The target is dihydrofolate reductase: MRISIIAAMAEDRVIGIENRLPWSLPADMQWFRRHTLGKPVIMGRKTFESIGRPLPKRTNVVVTGDPSYRAEGCRVVHSIDAALEAAQPAEEVMVIGGATFYQQILPRADRLYLTRVHAVIEGDAWFPSIDSSEWRETEREERPADADNPHGMAFQVLERK

The starting design is an 83-residue minibinder: DEEDKLEQLIKKFKKLFEIFNKPDGEDEPEEIIKEIQDMYKNGEITEEDILKVIIEVFAKNGENARAELTFYLFLMDELEDDE

Predicted starting complex, target first:
């Protein structure tokens, strides 16, 4: 099973402020849908609470340290290994956040789907450092800002070497 | 009349947004979703139109981008479902 991370970040790897995304970008929403559709998703508790409901027609795995936590329509687990087991059977599992969980799972990830938002935005949550010696960029698409997307962005796929 | 259709689309989305944010609500969204689905499958509206209206509705209500994403994923899954 391939372990993949999907994330959008601004300059300096900012991914959020006060548990929110600091942008609204249709092109990024379409990229997210394209790469998560039909695949199990794994997320931390705060990310699940932010989206408020399970993503439709896929396995939703929520990781939390609270043994009494319940989320209807989700598989609630208490470790990374349990989350990966709960996502099976699957060829690819998608980790969708948040910052703490990205940091914990990155050493085990096989693939990164990244959106690099071309903006300087203040935040309090960051995507972990990416060691470029460990990753090969296999896809890149640059998009300029337009009437509906106030920031330009790049979409990347990175594969672990 | 094209303007009337767009206004009706915005009204439908506002109602869906209210229902979506009340998970324990008594409202049934199925008729509204079906109406939007018919417009989408007939080519009267596009995915781009849907995204524009979602962002307009959510921005006017001060909602965060994560709620927009979640609603978009939910709606597109329903609209493309032939079952």
């Amino acid at each position: 099973m391939r372990i993949s991370i999907i994330a959008a970040m601004a300059e300096d790897r900012v991914i959020g402020i006060e548990n929110r995304l600091p942008w609204s970008l249709p092109a990024d929403m379409q990229w997210f849908r394209r790469h998560t559709l039909g695949k199990p998703v794994i997320m931390g508790r705060k990310t699940f609470e932010s989206i408020g409901r399970p993503l439709p027609k896929r396995t939703n795995v929520v990781v939390t340290g609270d043994p009494s936590y319940r989320a209807e329509g989700c598989r609630v687990v208490h470790s990374i290994d349990a989350a990966l087991e709960a996502a099976q059977p699957a060829e690819e599992v998608m980790v969708i956040g948040g910052a703490t969980f990205y940091q914990q799972i990155l050493p085990r990830a096989d693939r990164l789907y990244l959106t690099r938002v071309h903006a300087v935005i203040e935040g309090d949550a960051w995507f972990p450092s990416i060691d470029s010696s460990e990753w090969r960029e296999t896809e890149r698409e640059e998009r300029p800002a337009d009437a509906d997307n106030p920031h330009g962005m790049a979409f990347q796929v990175l594969e672990r070497k | 009349d094209e303007e009337d259709k767009l206004e009706q689309l915005i009204k439908k989305f506002k109602k869906l947004f209210e229902i979506f944010n009340k998970p324990d609500g008594e409202d049934e969204p199925e008729e509204i979703i079906k109406e939007i689905q018919d417009m989408y499958k007939n080519g009267e509206i596009t995915e781009e139109d849907i995204l524009k209206v979602i962002i307009e509705v959510f921005a006017k209500n001060g909602e965060n981008a994560r709620a927009e994403l979640t609603f978009y994923l939910f709606l597109m899954d329903e609209l493309e479902d032939d079952e």

The binder lays helix 4 along the target's L21, M29, F32, R33 and L55, while helix 3 meets the target's P26, Q30 and D148. Every structure and outcome here comes from a model, with nothing measured at the bench. Swaps always name binder residues.

Problem: In helix 4, R66 touches the target's L21 and I51 and hydrogen-bonds to S50, A67 makes no lasting contact, and L69 rests on the target's M29 and F32. Would R66A+A67K+L69I tighten or loosen the grip?

Solution: Tighten it, the model predicts, and all three swaps carry forward. A66 touches only the target's S50, K67 reaches I51, and I69 keeps the leucine's partners. Binder E47 gains a salt bridge to the target's R33. Shedding the arginine may let the helix settle better, though no swap is tested alone.

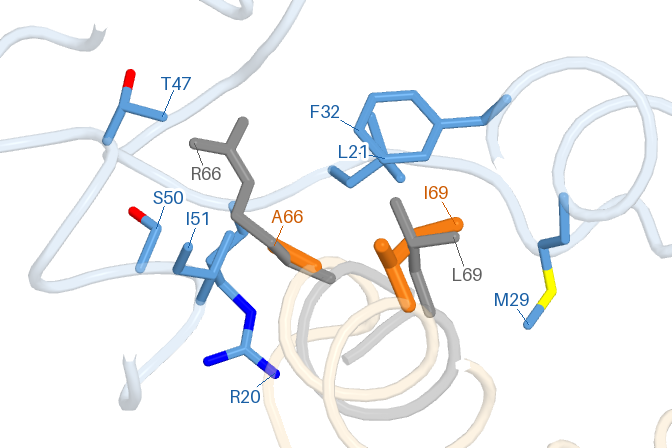
R66A and L69I near the target's L21, M29, F32 and S50, with old side chains gray, new ones orange and target residues blue. Dashes in these pictures mark polar contacts in a single prediction; only those that persist from model to model count as bonds in the text.

Problem: A66 touches the target's S50, K67 its I51 and Y72 its M29, Q30 and R33, while D77 pairs with its K57. How does A66L+K67M+Y72W+D77Y look for binding?

Solution: Poor; predicted binding deteriorates sharply. L66 adds the target's L21 and I51, W72 keeps the same neighbours, and Y77 trades a salt bridge for packing. M67 hardly reaches the target, and binder T70 loses a hydrogen bond. The added bulk may displace helix 4.

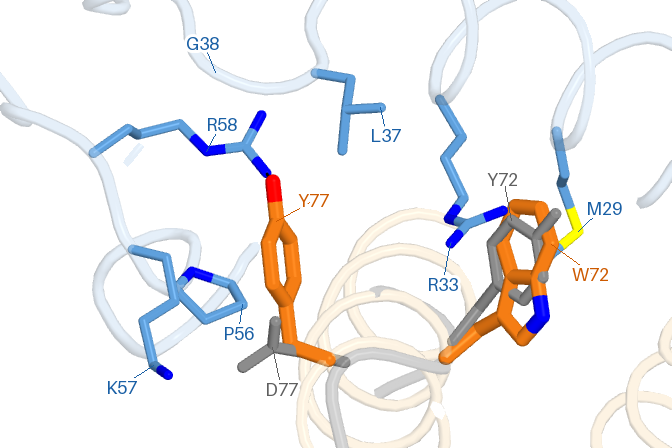
Y72W and D77Y near the target's M29, R33, L37, P56 and K57.

Problem: A66 sits against the target's S50, I69 against its M29 and F32, and loop residue D81 pairs with its K57. True or false: A66R+I69L+D81S would outperform the best design so far.

Solution: False, it is predicted to underperform. R66 regains its original contacts and L69 keeps the same partners, but S81 loses the salt bridge, and the binder's G62 and E63 lose backbone hydrogen bonds to the target's R20. Either the lost charge or the larger residue at 66 could be responsible.

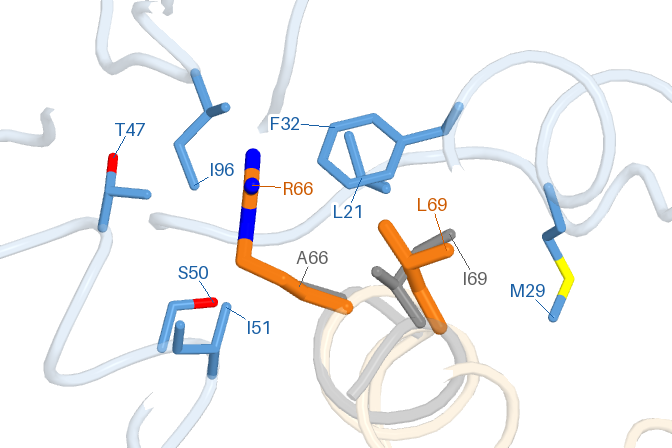
A66R and I69L near the target's L21, M29, F32, S50 and I51.

Problem: F20 in helix 1 lies against the target's R53, K67 touches its I51, E68 hydrogen-bonds to its S24, and Y72 covers its M29, Q30 and R33. Which binds more strongly, F20W+K67R+E68D+Y72D or the best design so far?

Solution: The best design so far, by a wide predicted margin. The model cannot place the variant reliably, leaving no contacts to read. One suspect is Y72D, which replaces a broad ring with a short, charged side chain beside a methionine.

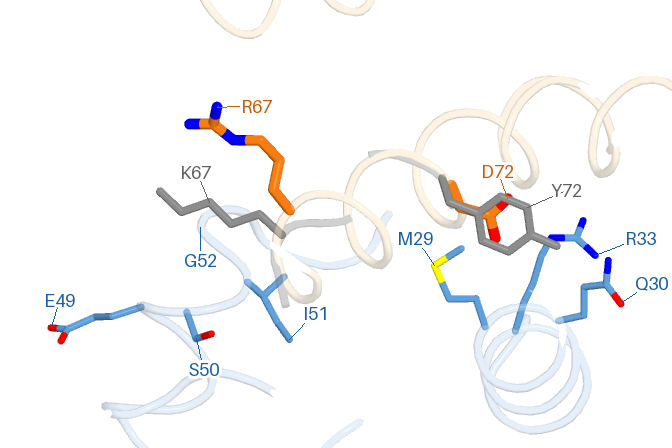
Y72D and K67R with the target's M29, Q30, R33, S50 and I51.

Problem: F20 meets the target's R53. In helix 3, E48 lies near the like-charged target residue D148, with which K52 forms a salt bridge. What does F20Y+E48Q+K52S do to affinity?

Solution: Nothing meaningful; predicted affinity holds steady, and the swaps are not kept. Y20 preserves the phenylalanine's contacts, Q48 rests against the target's D148, and S52 scarcely reaches it. Removing a repulsion may offset losing an attraction.

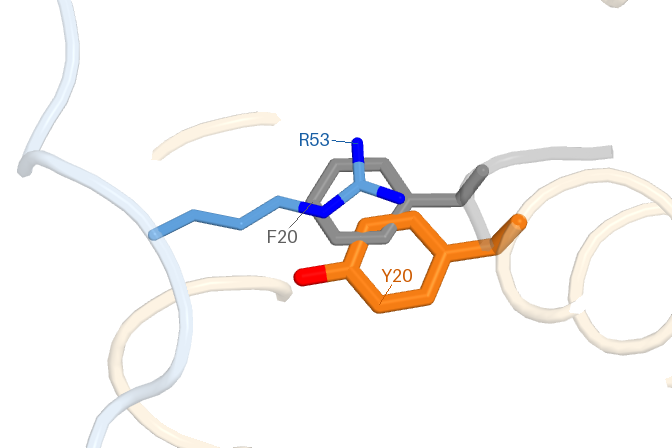
F20Y beside the target's R53.

Problem: A65 touches the target's L21, I69 its M29 and F32, and loop residue E80 pairs with its R33. Does A65V+I69R+E80W make this a better binder?

Solution: No, a worse one in the prediction. V65 adds the target's W23 and S24, but W80 finds no stable partner, and the binder's E47 and E80 salt bridges to R33 both go. R69 still lies on the target's M29 and F32, a greasy surface that probably suits a charge poorly.

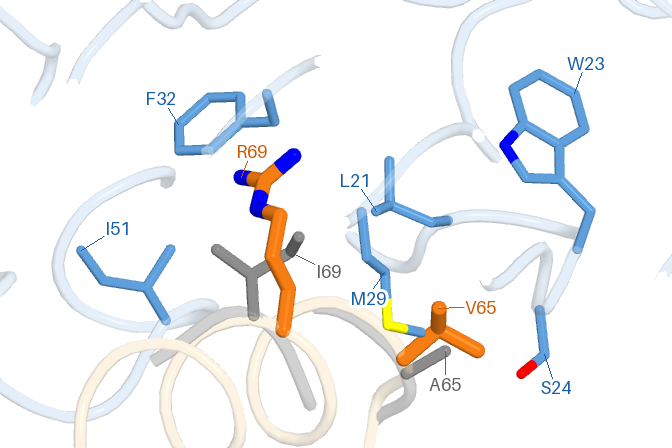
I69R and A65V near the target's L21, W23, S24, M29 and F32.

Problem: L51 in helix 3 spans the target's P26, M29 and Q30, A65 touches its L21, and I69 its M29 and F32. Would L51V+A65E+I69V tighten or loosen the grip?

Solution: Loosen it, according to the model. V51 no longer reaches the target's Q30, nor V69 its M29. E65 pairs with the target's R20, but binder G62 and N64 lose hydrogen bonds nearby. The valines seem too short to fill these spaces.

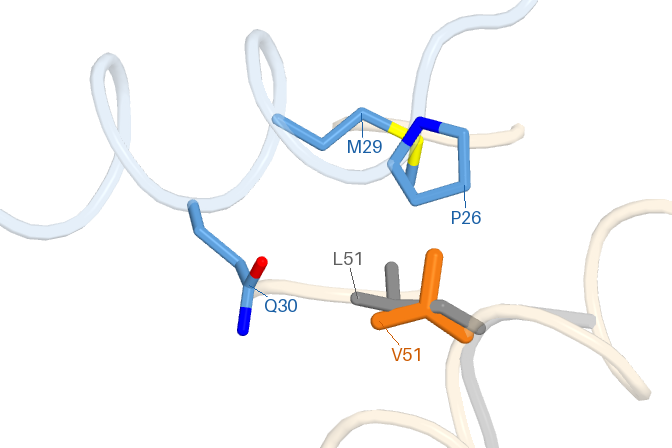
L51V beside the target's P26, M29 and Q30.

Problem: A66 touches the target's S50, Y72 its M29, Q30 and R33, and L73 its F32, R33, L55 and P56. How does A66I+Y72N+L73E look for binding?

Solution: Poor, with a steep predicted decline. I66 gains neighbours and E73 forms salt bridges with the target's R33 and R58, but E73 leaves F32, and N72 holds nothing consistently. The new charge pairs apparently cannot make up for lost hydrophobic packing.

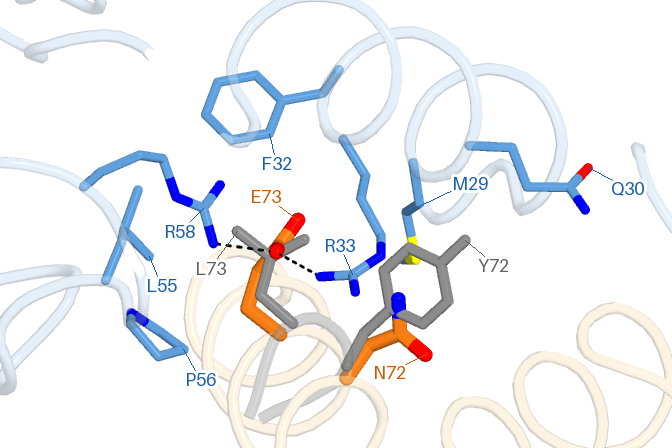
L73E and Y72N near the target's M29, F32, R33, L55 and R58.

Problem: F20 meets the target's R53, I55 in helix 3 covers its S24, P26 and M29, and the backbone of loop residue G62 hydrogen-bonds to its R20. True or false: F20M+I55E+G62D would outperform the best design so far.

Solution: False, it is expected to fall far short. M20 and D62 lose their backbone hydrogen bonds, and E55 retains only the target's P26. Binder L51 and K52 also lose packing, suggesting that a charge on this nonpolar patch unsettles helix 3.

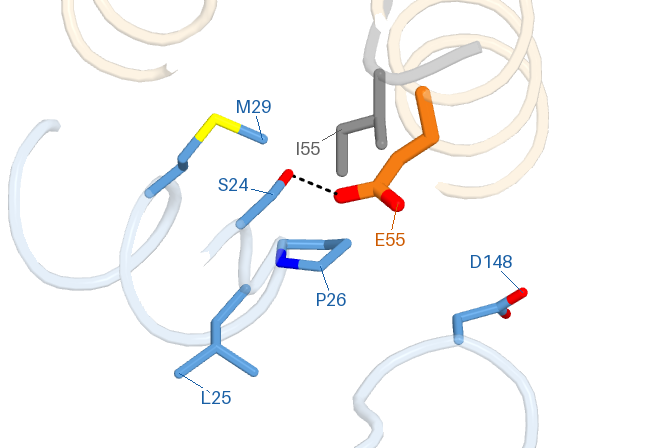
I55E near the target's S24, P26, M29 and D148.

Problem: Loop residue G25 has no lasting target contact, K52 pairs with the target's D148, A65 touches its L21, and F74 grazes its P56. Which binds more strongly, G25S+K52R+A65P+F74I or the best design so far?

Solution: The variant appears stronger in the model and becomes the best design so far. P65 adds the target's W23, I74 settles against P56, and R52 keeps the salt bridge, while S25 stays uninvolved. Proline often suits the start of a helix and may steady helix 4, though the credit cannot be divided.

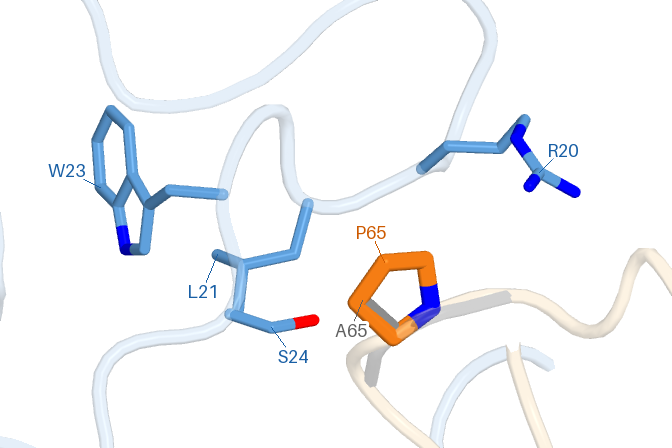
A65P near the target's R20, L21, W23 and S24.

Problem: F58 in helix 3 has no lasting target contact, I69 rests on the target's M29 and F32, and E80 pairs with its R33. What does F58M+I69L+E80K do to affinity?

Solution: Raises it, by prediction, and all three swaps are kept. L69 has the same partners, and neither M58 nor K80 holds the target. Binder I55 and E68 gain packing on the target's M29, and binder E47 switches from R33 to Q30. A subtle reseating may help, but the contacts do not clearly explain the gain.

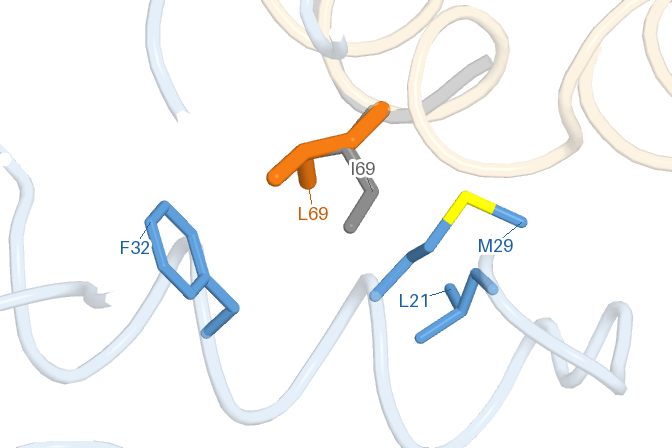
I69L beside the target's L21, M29 and F32.

Problem: Loop residues E63 and N64 hydrogen-bond to the target's N19–L21 stretch, A66 touches its S50, and K67 its I51. Does E63L+N64G+A66W+K67R make this a better binder?

Solution: No, the model makes it a much worse one. W66 reaches the target's E18, F32, T47 and I96, among others, and R67 hydrogen-bonds to the S50 backbone. However, L63 and G64 let go, and binder I55 and E68 leave the target's M29. The tryptophan may be wedging the surfaces apart, or the loop's bonds may be missed.

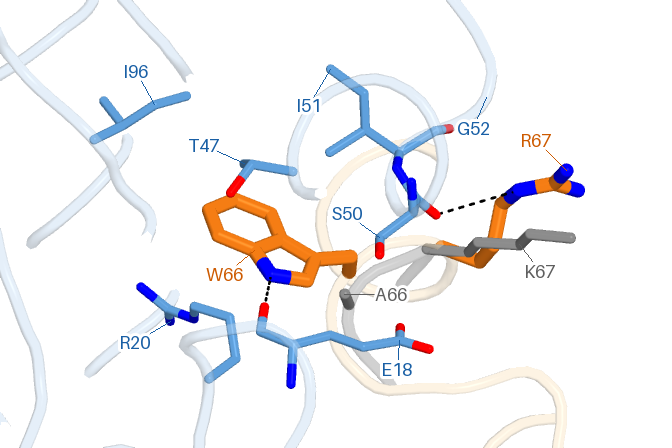
A66W and K67R near the target's E18, R20, T47, S50, I51 and I96.

Problem: F20 lies on the target's R53, P65 on its L21, K67 on its I51, and Y72 on its M29, Q30 and R33. Would F20Q+P65N+K67Y+Y72Q tighten or loosen the grip?

Solution: Loosen it greatly, the model suggests, and no dependable bound arrangement emerges. Replacing three rings with polar amides plausibly removes too much packing, but no single cause can be identified.

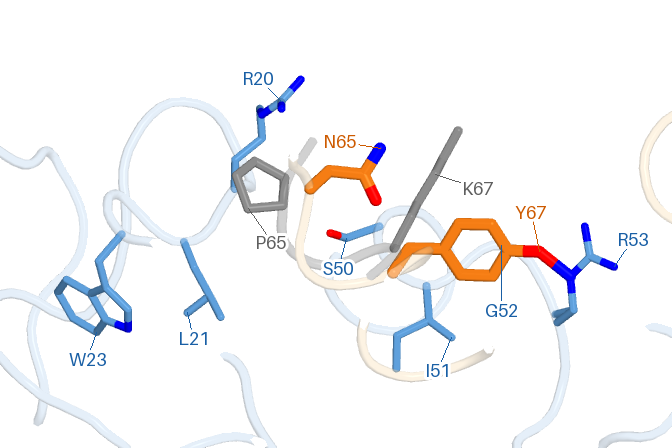
P65N and K67Y with the target's R20, L21, W23, I51 and R53.

Problem: I55 covers the target's S24, P26 and M29, G62 grazes its R20, E68 meets its S24 and M29, and L73 its F32, R33, L55 and P56. How does I55Y+G62W+E68I+L73Q look for binding?

Solution: Very poor in the prediction, and the binder's position is uncertain. I68 cannot make the glutamate's side-chain hydrogen bond, Q73 is polar where leucine packed, and two large rings need room. Any of these could contribute.

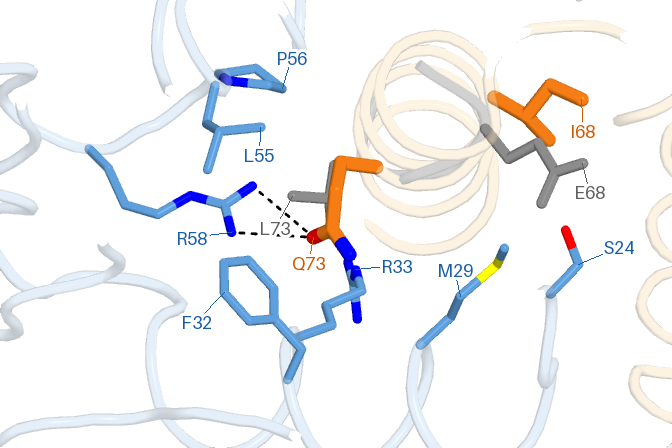
L73Q and E68I with the target's S24, M29, F32, R33 and L55.

Problem: Loop residue E26 has no lasting target contact, E48 brushes the target's Q30, and L73 touches its F32, R33, L55 and P56. True or false: E26L+E48Q+L73V would outperform the best design so far.

Solution: False, the two are predicted to roughly tie, so nothing is carried forward. V73 keeps only the target's L55 and P56, Q48 hydrogen-bonds to D148, and L26 stays uninvolved. Position 73 may tolerate a smaller hydrophobic residue, or the new bond may compensate.

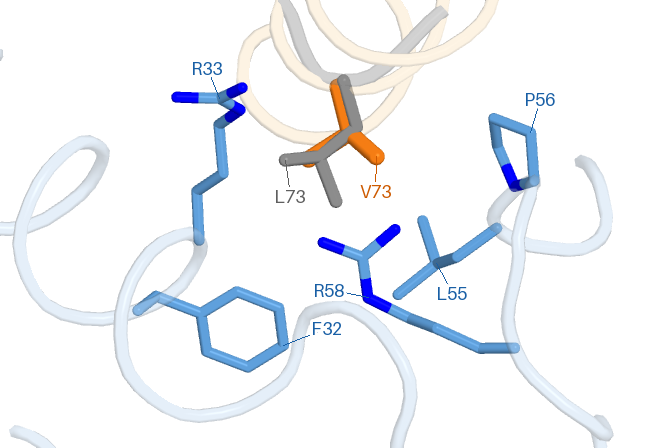
L73V near the target's F32, R33, L55 and P56.

Problem: R52 pairs with the target's D148, N64 hydrogen-bonds to its N19 and L21 backbone, P65 touches its L21, and Y72 its M29, Q30 and R33. Which binds more strongly, R52N+N64W+P65Q+Y72W or the best design so far?

Solution: The best design so far is predicted to be much stronger, and the model finds no convincing placement for the variant. Tryptophan probably cannot reproduce N64's hydrogen bonds, and Y72 is again replaced, though neither effect is isolated.

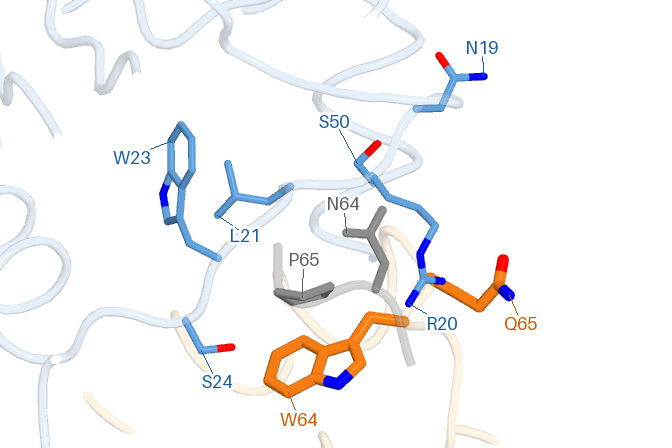
N64W and P65Q, with the variant laid onto the earlier design's pose, near the target's N19, R20, L21 and W23.

The overall best is the design from round 11, which has a confidently modelled interface and is predicted to bind far better than the start. It carries G25S+K52R+F58M+A65P+R66A+A67K+F74I+E80K, with position 69 back at leucine.

Its sequence is: DEEDKLEQLIKKFKKLFEIFNKPDSEDEPEEIIKEIQDMYKNGEITEEDILRVIIEVMAKNGENPAKELTFYLILMDELKDDE

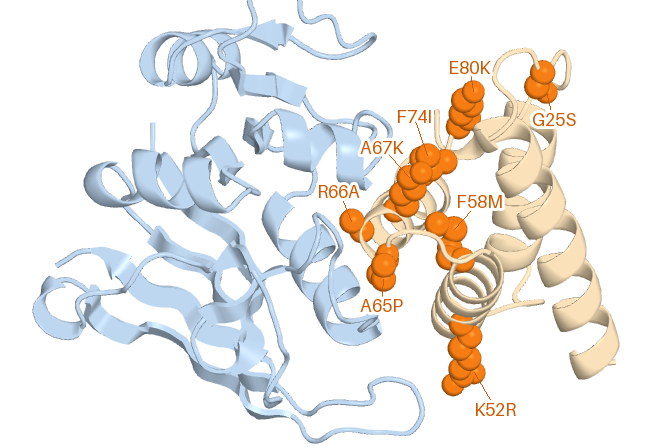
The final complex, with the target pale blue, the binder pale orange and side chains that differ from the start as orange spheres.

Because swaps always come in groups, the lessons for single positions are inferences. The predictions favor a hydrophobic core on the target's P26, M29, F32 and L55, supplied by the binder's L51, I55, leucine or isoleucine at 69, Y72 and L73, where valine may also serve. Every variant that replaces Y72 fares far worse. Position 66 does best as alanine, since larger residues add contacts but never appear in an improved variant.

Around that core, the predictions favor the binder's P65 on the target's L21, K67 on I51, I74 on P56, and phenylalanine or tyrosine at 20 on R53. They also favor keeping the hydrogen bonds from binder N64 and E68 to the target's N19–S24 loop. Salt bridges at the rim seem more negotiable, as those from binder positions 52 and 80 are each lost in a variant with no predicted penalty. What the predictions discourage is charged or polar replacements in the core, shortening 51 and 69 together, and bulk at 62–66 beyond what the best design carries.